A tyrosine on one of the target's helices anchors our view of this site, with a run of glutamates on one side and a phenylalanine and two aspartates nearby. The target is the acetolactate synthase small subunit from Bacillota, and an 88-residue minibinder lays two helices against it. Every structure and outcome here comes from computation, not from laboratory measurement.

Target sequence: MNRAVLSLLVSNHFGVLTRVTNLFSQRGFNIASLAVGETENENYSRITITTSGDAASVNQIKLQLDKLEDVKIVQEIPDEQLFIREVMLVKVAPRPAQMEAFEKCVEDFNGRTQIIEDGCCIVEMTDTPASVNYFLEELREYHIKEISRTGGAALQLSTETVY

Starting binder: HKVTKADRAERRRTYVAMKARYFAMEAANNKLARELYQIWADKGGDDEALKAEIDRIVQIGVTAVHRVEAAFQNFVNDFLERRRRSRQ

Modelled complex:
């Protein structure tokens, strides 16, 4: 699957998210995930967008985003330099007979569990989107009640070239 | 459908092994980086040429760790795509 990860540094104004997402909608691009948070500078937020499309289409979105007044920096992070993580919370109600297998599954994926009532827990996993997706596939045989995911937050690794 | 219990177990073991390799390489690179920067600090922390060489060595390790994670992500993504198609 071809995908691009865009990192946008934006002014911390409410309307900026709407303008950004409108550009994707107008061009027919699917936003696979979107994560937003403040940066070390309280005047700016970082938006991480994962999208699919060919290189020409992604380049056009980058050019249009760069024209928005509130968008200060647009960066496409190449896969070789991509560091990406998301937080996923999943509420699960495994049957009693499934508990040992369920607990092993959570352990294998480095998840953390909070029991919230008899037969129900919330699992937290902080990992790459790929690992999160795999964990959710392994959980399909348990009773998943609800899922909350942040989407991937990303930074570019060092640009120093090593062969 | 085509995924047996044995197939799931094998994939899970592969996932765990690849993740363990990634964690081990990450830990080793971090340990080396901390040791190298400590040497630089112990020598006064003002030798810019030494710092630049240490930075280069550390970045080789960062790239190697990332390549292991990227290969792992590709393995996982290929499985997920095949699973999605087979459920249709």
């Amino acid at each position: 699957m071809n995908r691009a990860v865009l990192s946008l540094l934006v002014s911390n104004h409410f309307g900026v998210l709407t303008r950004v997402t409108n550009l994707f909608s107008q061009r027919g691009f699917n936003i696979a995930s979107l994560a937003v948070g403040e940066t070390e500078n309280e005047n700016y937020s970082r938006i991480t967008i994962t999208t699919s499309g060919d290189a020409a289409s992604v380049n056009q979105i980058k050019l249009q985003l760069d024209k928005l007044e509130d968008v200060k920096i647009v960066q496409e992070i190449p896969d070789e330099q991509l560091f990406i993580r998301e937080v996923m919370l999943v509420k699960v109600a495994p049957r009693p007979a499934q508990m040992e297998a369920f607990e092993k599954c959570v352990e294998d994926f480095n998840g953390r569990t909070q029991i919230i009532e008899d037969g129900c827990c919330i699992v937290e996993m902080t990992d790459t989107p790929a690992s999160v997706n795999y964990f959710l596939e392994e959980l399909r045989e348990y009773h998943i009640k609800e899922i909350s995911r942040t989407g991937g937050a990303a930074l570019q690794l060092s640009t120093e070239t090593v062969y | 459908h085509k995924v047996t219990k044995a197939d799931r177990a094998e994939r899970r073991r592969t996932y765990v092994a690849m993740k363990a390799r990634y964690f081990a390489m990450e830990a080793a690179n971090n340990k080396l980086a901390r040791e190298l920067y400590q040497i630089w600090a112990d020598k006064g922390g003002d030798d810019e040429a030494l710092k630049a060489e240490i930075d280069r060595i550390v970045q080789i390790g960062v790239t190697a760790v990332h390549r292991v994670e990227a290969a792992f992500q590709n393995f996982v993504n290929d499985f997920l795509e095949r699973r999605r198609r087979s459920r249709q």

Each candidate is made from, and compared with, the best design so far. Swaps are always in the binder.

Problem: What happens with R to Q at position 87, at the end of the second helix?

Solution: Predicted binding hardly changes, and the swap is dropped. Arginine forms a salt bridge with target E137 but lies against the like-charged R140. Glutamine keeps neither contact, so losing an attraction and a repulsion may balance out.

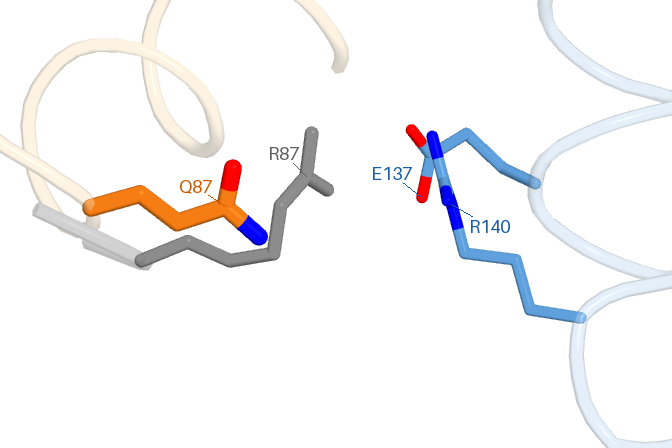
R to Q at position 87, with the old side chain gray, the new one orange, and target E137 and R140 blue. Throughout, dashed lines are the polar contacts of just the one model drawn; some don't hold up in repeat predictions, and the text doesn't count them.

Problem: What about R to F at position 12, in the first helix?

Solution: This is predicted to impair binding severely, so arginine stays. It rests against target C105, D108 and F109 and pairs with the charges of D108 and E138. Phenylalanine contacts target D108, F109 and Y134 but cannot form salt bridges, which probably explains the loss.

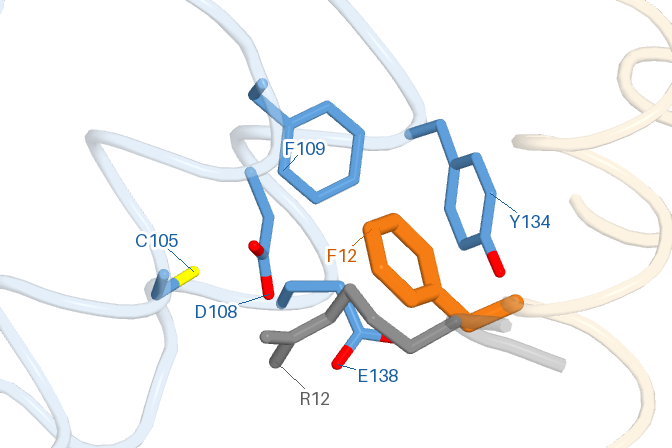
R to F at position 12, with target C105, D108, F109, Y134 and E138.

Problem: How does R to K at position 67, in the second helix, fare?

Solution: It is computed to be neutral and is not kept. Neither side chain makes lasting contact with the target, and the charge is conserved.

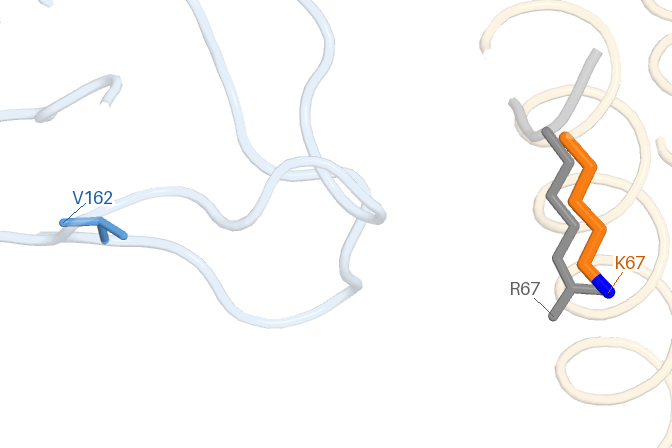
R to K at position 67, with target V162.

Problem: What follows from V to H at position 16 with H to Y at position 66, one in each helix?

Solution: This candidate is expected to be a weaker binder and is set aside. Histidine 16 adds target F109 to valine's contact with D108. Tyrosine 66 lies against target D79 and E80 but loses histidine's hydrogen bonds to the backbone of D79, E80 and L82. The binder shifts, and its R12 loses some packing. Either swap could be responsible.

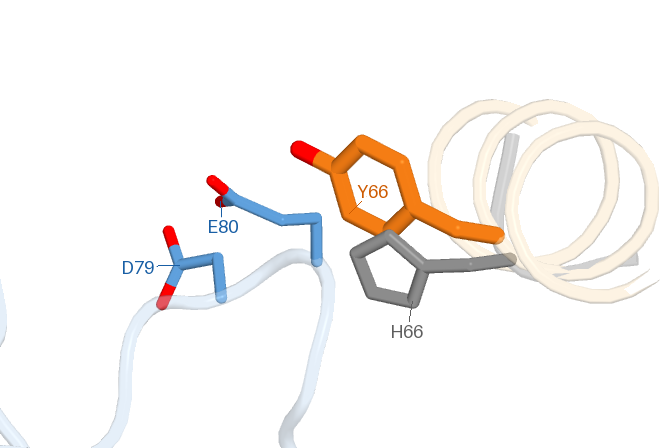
H to Y at position 66, with target D79 and E80 and the old binder laid onto the new pose.

Problem: Suppose H to Y at position 66 comes with E to Q at position 69, a turn further along?

Solution: Predicted binding holds level, and neither swap is kept. Tyrosine lies against target E80, Q81 and L157, while glutamine gives up a salt bridge with target R85. Since tyrosine is tolerated here, the previous loss may stem from histidine 16 or from that particular pairing.

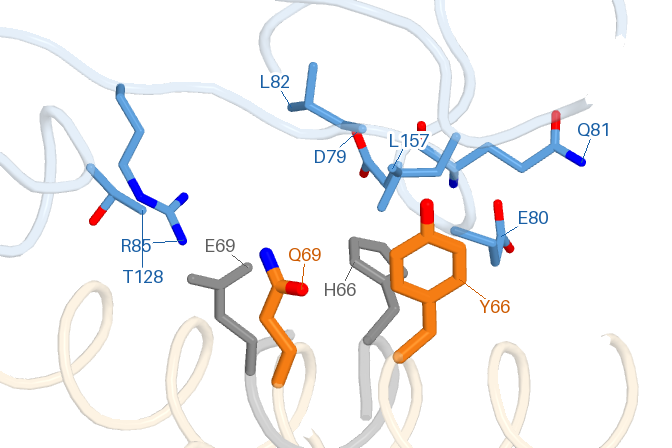
H to Y at position 66 and E to Q at position 69, with target E80, Q81, L82, R85 and L157.

Problem: What does L to D at position 80, late in the second helix, do?

Solution: The computed effect is negligible, so leucine stays. It nestles against target N133, Y134 and E137, whereas aspartate touches A130 and hydrogen-bonds to N133 as the binder shifts. The new bond may offset the lost packing.

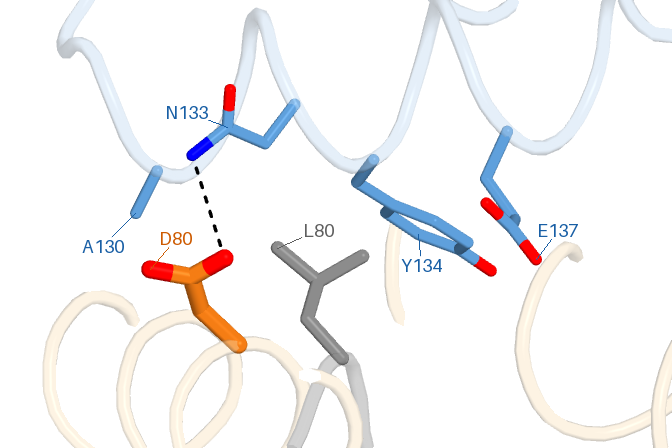
L to D at position 80, with target A130, N133, Y134 and E137.

Problem: How about R to L at position 11, in the first helix, with R to Y at position 56, in the second?

Solution: The candidate is predicted to bind about as well and is not adopted. Leucine settles against target Y134, which arginine only grazes, and position 56 has no stable partner either way. Binder H66 loses several contacts, perhaps cancelling any gain.

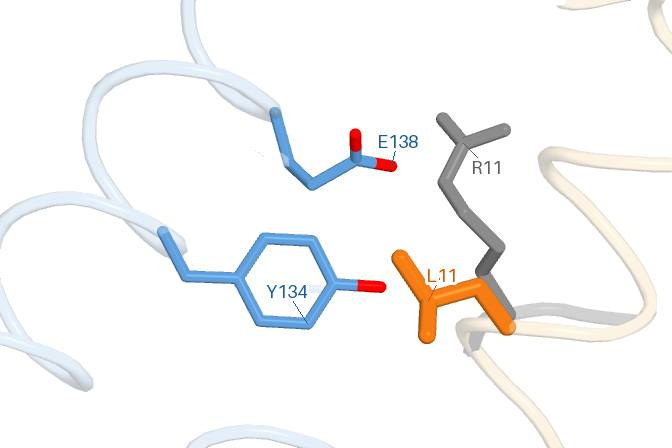
R to L at position 11, with target Y134 and E138.

Problem: What does E to Q at position 69 do alone?

Solution: It leaves predicted binding much the same, and glutamate stays. The salt bridge with target R85 gives way to a glancing contact with L82. This ion pair appears dispensable.

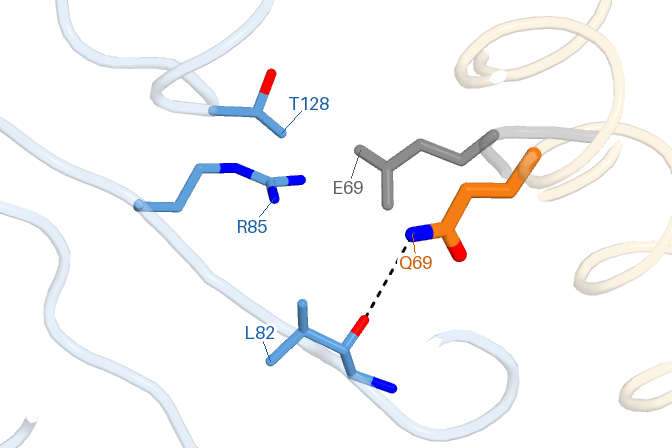
E to Q at position 69, with target L82, R85 and T128.

Problem: What comes of L to P at position 80 with R to G at position 83?

Solution: The pair is computed to be neutral and is dropped. Position 80 loses its packing on target N133, Y134 and E137, and position 83 its salt bridge with E137 and its proximity to R140. Both new residues also tend to destabilize helices, so the contacts do not readily explain this tolerance.

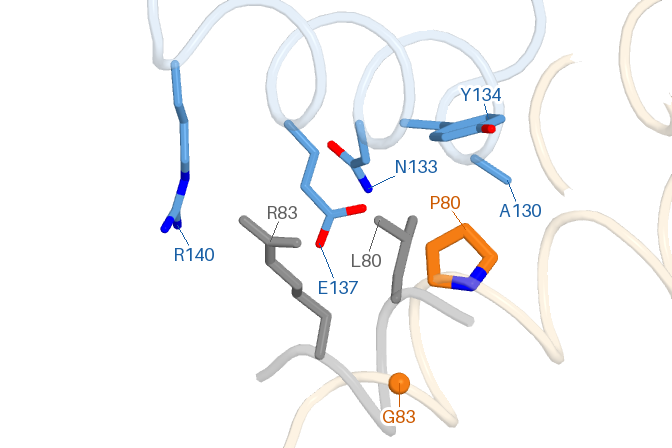
L to P at position 80 and R to G at position 83, with target N133, Y134, E137 and R140.

Problem: And R to V at position 83?

Solution: This swap is predicted to improve binding and is carried forward. Valine gives up the salt bridge with target E137 but still packs there, without placing a positive charge beside target R140. Keeping contact while relieving repulsion may be the advantage; glycine, tried alongside proline 80, removes the contact too.

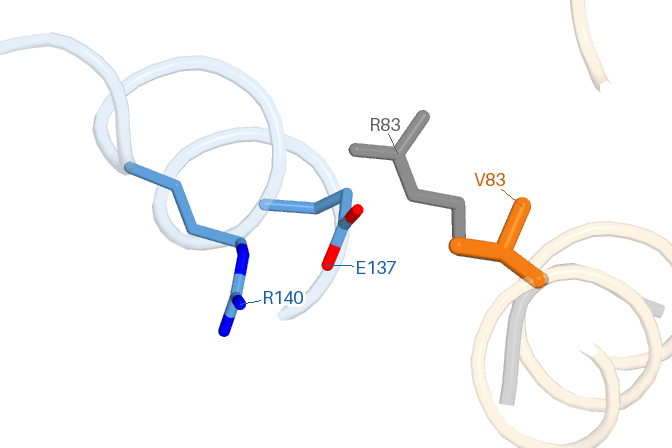
R to V at position 83, with target E137 and R140.

Problem: What is the effect of F to Y at position 23, in the first helix?

Solution: No real change in binding is predicted, so phenylalanine stays. Both rings merely brush target N110, and tyrosine also skims D127 without forming a steady hydrogen bond.

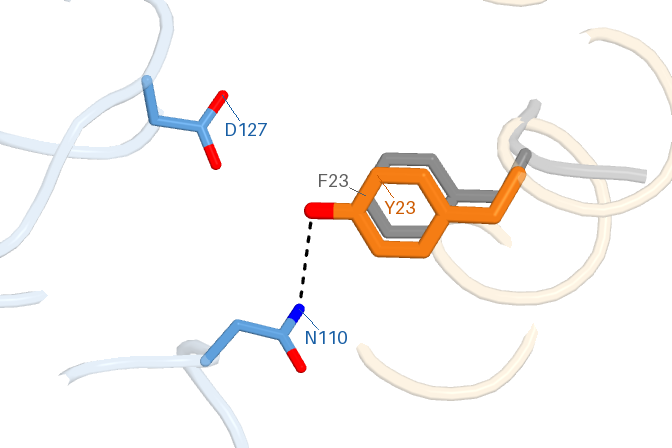
F to Y at position 23, with target N110 and D127.

Problem: How does F to K at position 72, in the second helix, turn out?

Solution: The candidate is predicted to bind more tightly and becomes the best design so far. Phenylalanine only grazes target S131, while lysine forms a salt bridge with D127. Binder K19 leaves that aspartate and hydrogen-bonds to target N110 and the backbone of D108. The gain could reflect these polar contacts, the removal of a bulky, poorly engaged ring, or both.

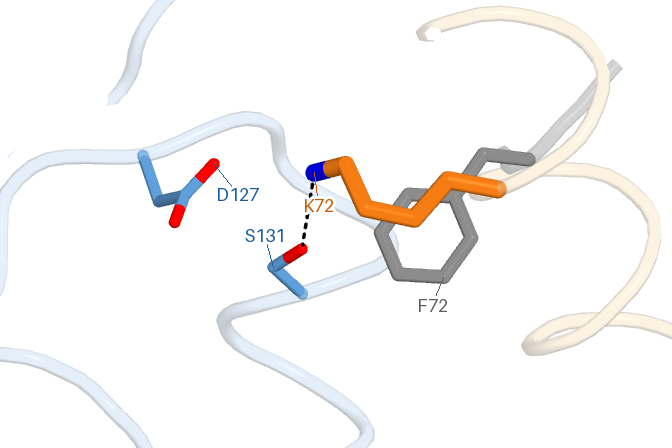
F to K at position 72, with target D127 and S131.

Problem: What about E to Q at position 26, in the first helix?

Solution: Computed binding is essentially unchanged, and glutamate stays. Neither residue engages the target steadily, so this charge probably matters little.

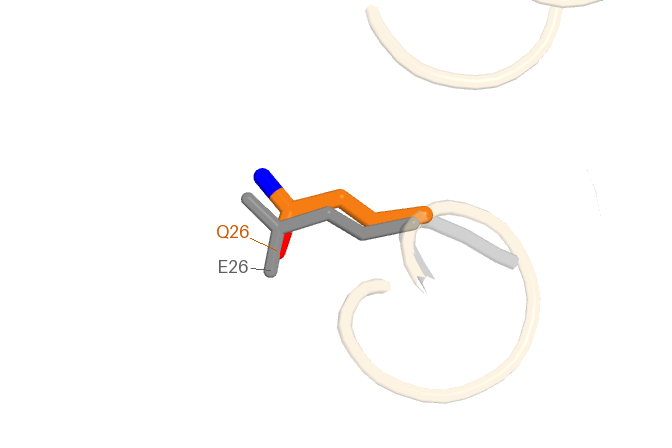
E to Q at position 26, with no target residue close enough to be drawn.

Problem: What happens when Y to Q at position 15, in the first helix, joins K to R at position 72?

Solution: Together they are computed to be strongly unfavorable and are rejected. Glutamine still touches target F109 and Y134, but hydrogen-bonds to the backbone of D108 where tyrosine bonds to S131. Arginine keeps the salt bridge with target D127 and adds a hydrogen bond to S131. Losing a ring that packs against two target aromatics is a plausible cause, though neither swap is tested alone.

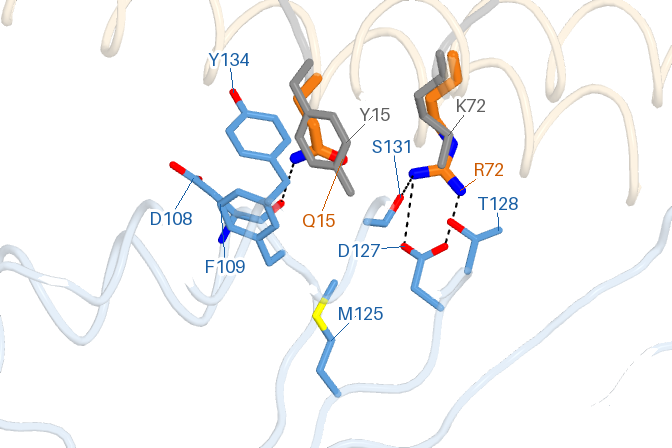
Y to Q at position 15 and K to R at position 72, with target D108, F109, D127, S131 and Y134.

Problem: What results from R to A at position 11 with K to I at position 72?

Solution: This candidate is expected to be a stronger binder, and both swaps are kept. Alanine, like arginine, scarcely reaches target Y134. Isoleucine loses the salt bridge with target D127 and just brushes S131. Meanwhile binder K19 returns to target D127, binder R12 packs against target E138, and binder F23 against target N110. Smaller side chains may let their neighbours settle, but neither swap can take sole credit.

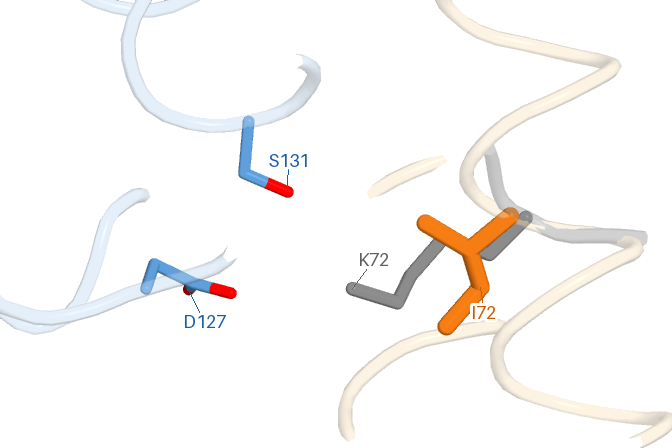
K to I at position 72, with target D127 and S131.

Problem: How does F to N at position 23 fare with Q to E at position 73, in the second helix?

Solution: Predicted binding stays about level, and the pair is not kept. Asparagine retains only a faint contact with target N110. Glutamate stays against target A130 and trades packing on T128 for a salt bridge with R3. The effects may cancel, or both may be small.

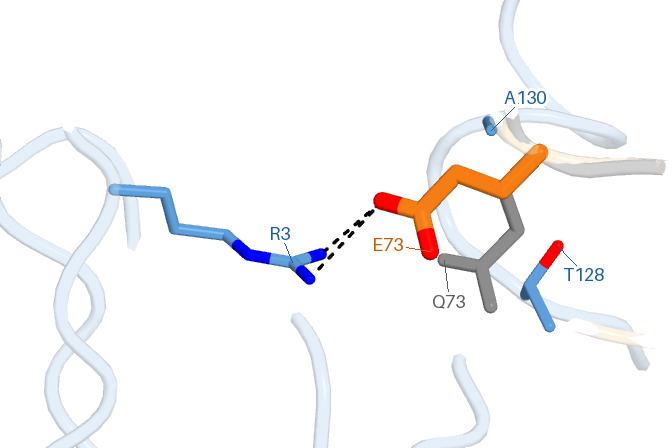
Q to E at position 73, with target R3, T128 and A130.

The best design overall carries R to A at position 11, F to I at position 72 and R to V at position 83. It is predicted to bind far more tightly than the start, with a confidently modelled interface.

Final binder: HKVTKADRAEARRTYVAMKARYFAMEAANNKLARELYQIWADKGGDDEALKAEIDRIVQIGVTAVHRVEAAIQNFVNDFLERVRRSRQ

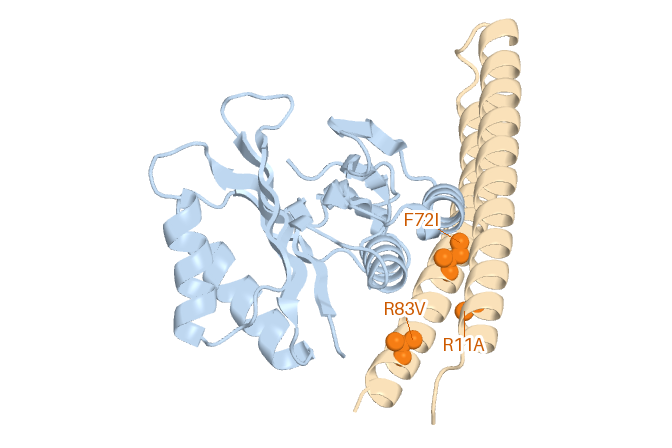
The final complex, with the target pale blue, the binder pale orange, and side chains that differ from the start as orange spheres.

So what does this target want? On the binder's first helix, the predictions favor arginine at position 12, bridging target D108 and E138, and tyrosine at 15, against target F109 and Y134. A compact valine at 16 and a lysine at 19, paired with target D127, complete that face. On the second helix, hydrophobic V76, F79 and L80 gather around target Y134, although position 80 tolerates change, as do the polar contacts at 66, 69, 73 and 87.

The predictions also favor a small nonpolar side chain at 83 over a positive charge near target R140, and lysine over phenylalanine at 72, or better still isoleucine there together with alanine at 11. They argue against phenylalanine at 12 and, less certainly because the evidence comes from paired swaps, against removing the ring at 15 or placing histidine at 16.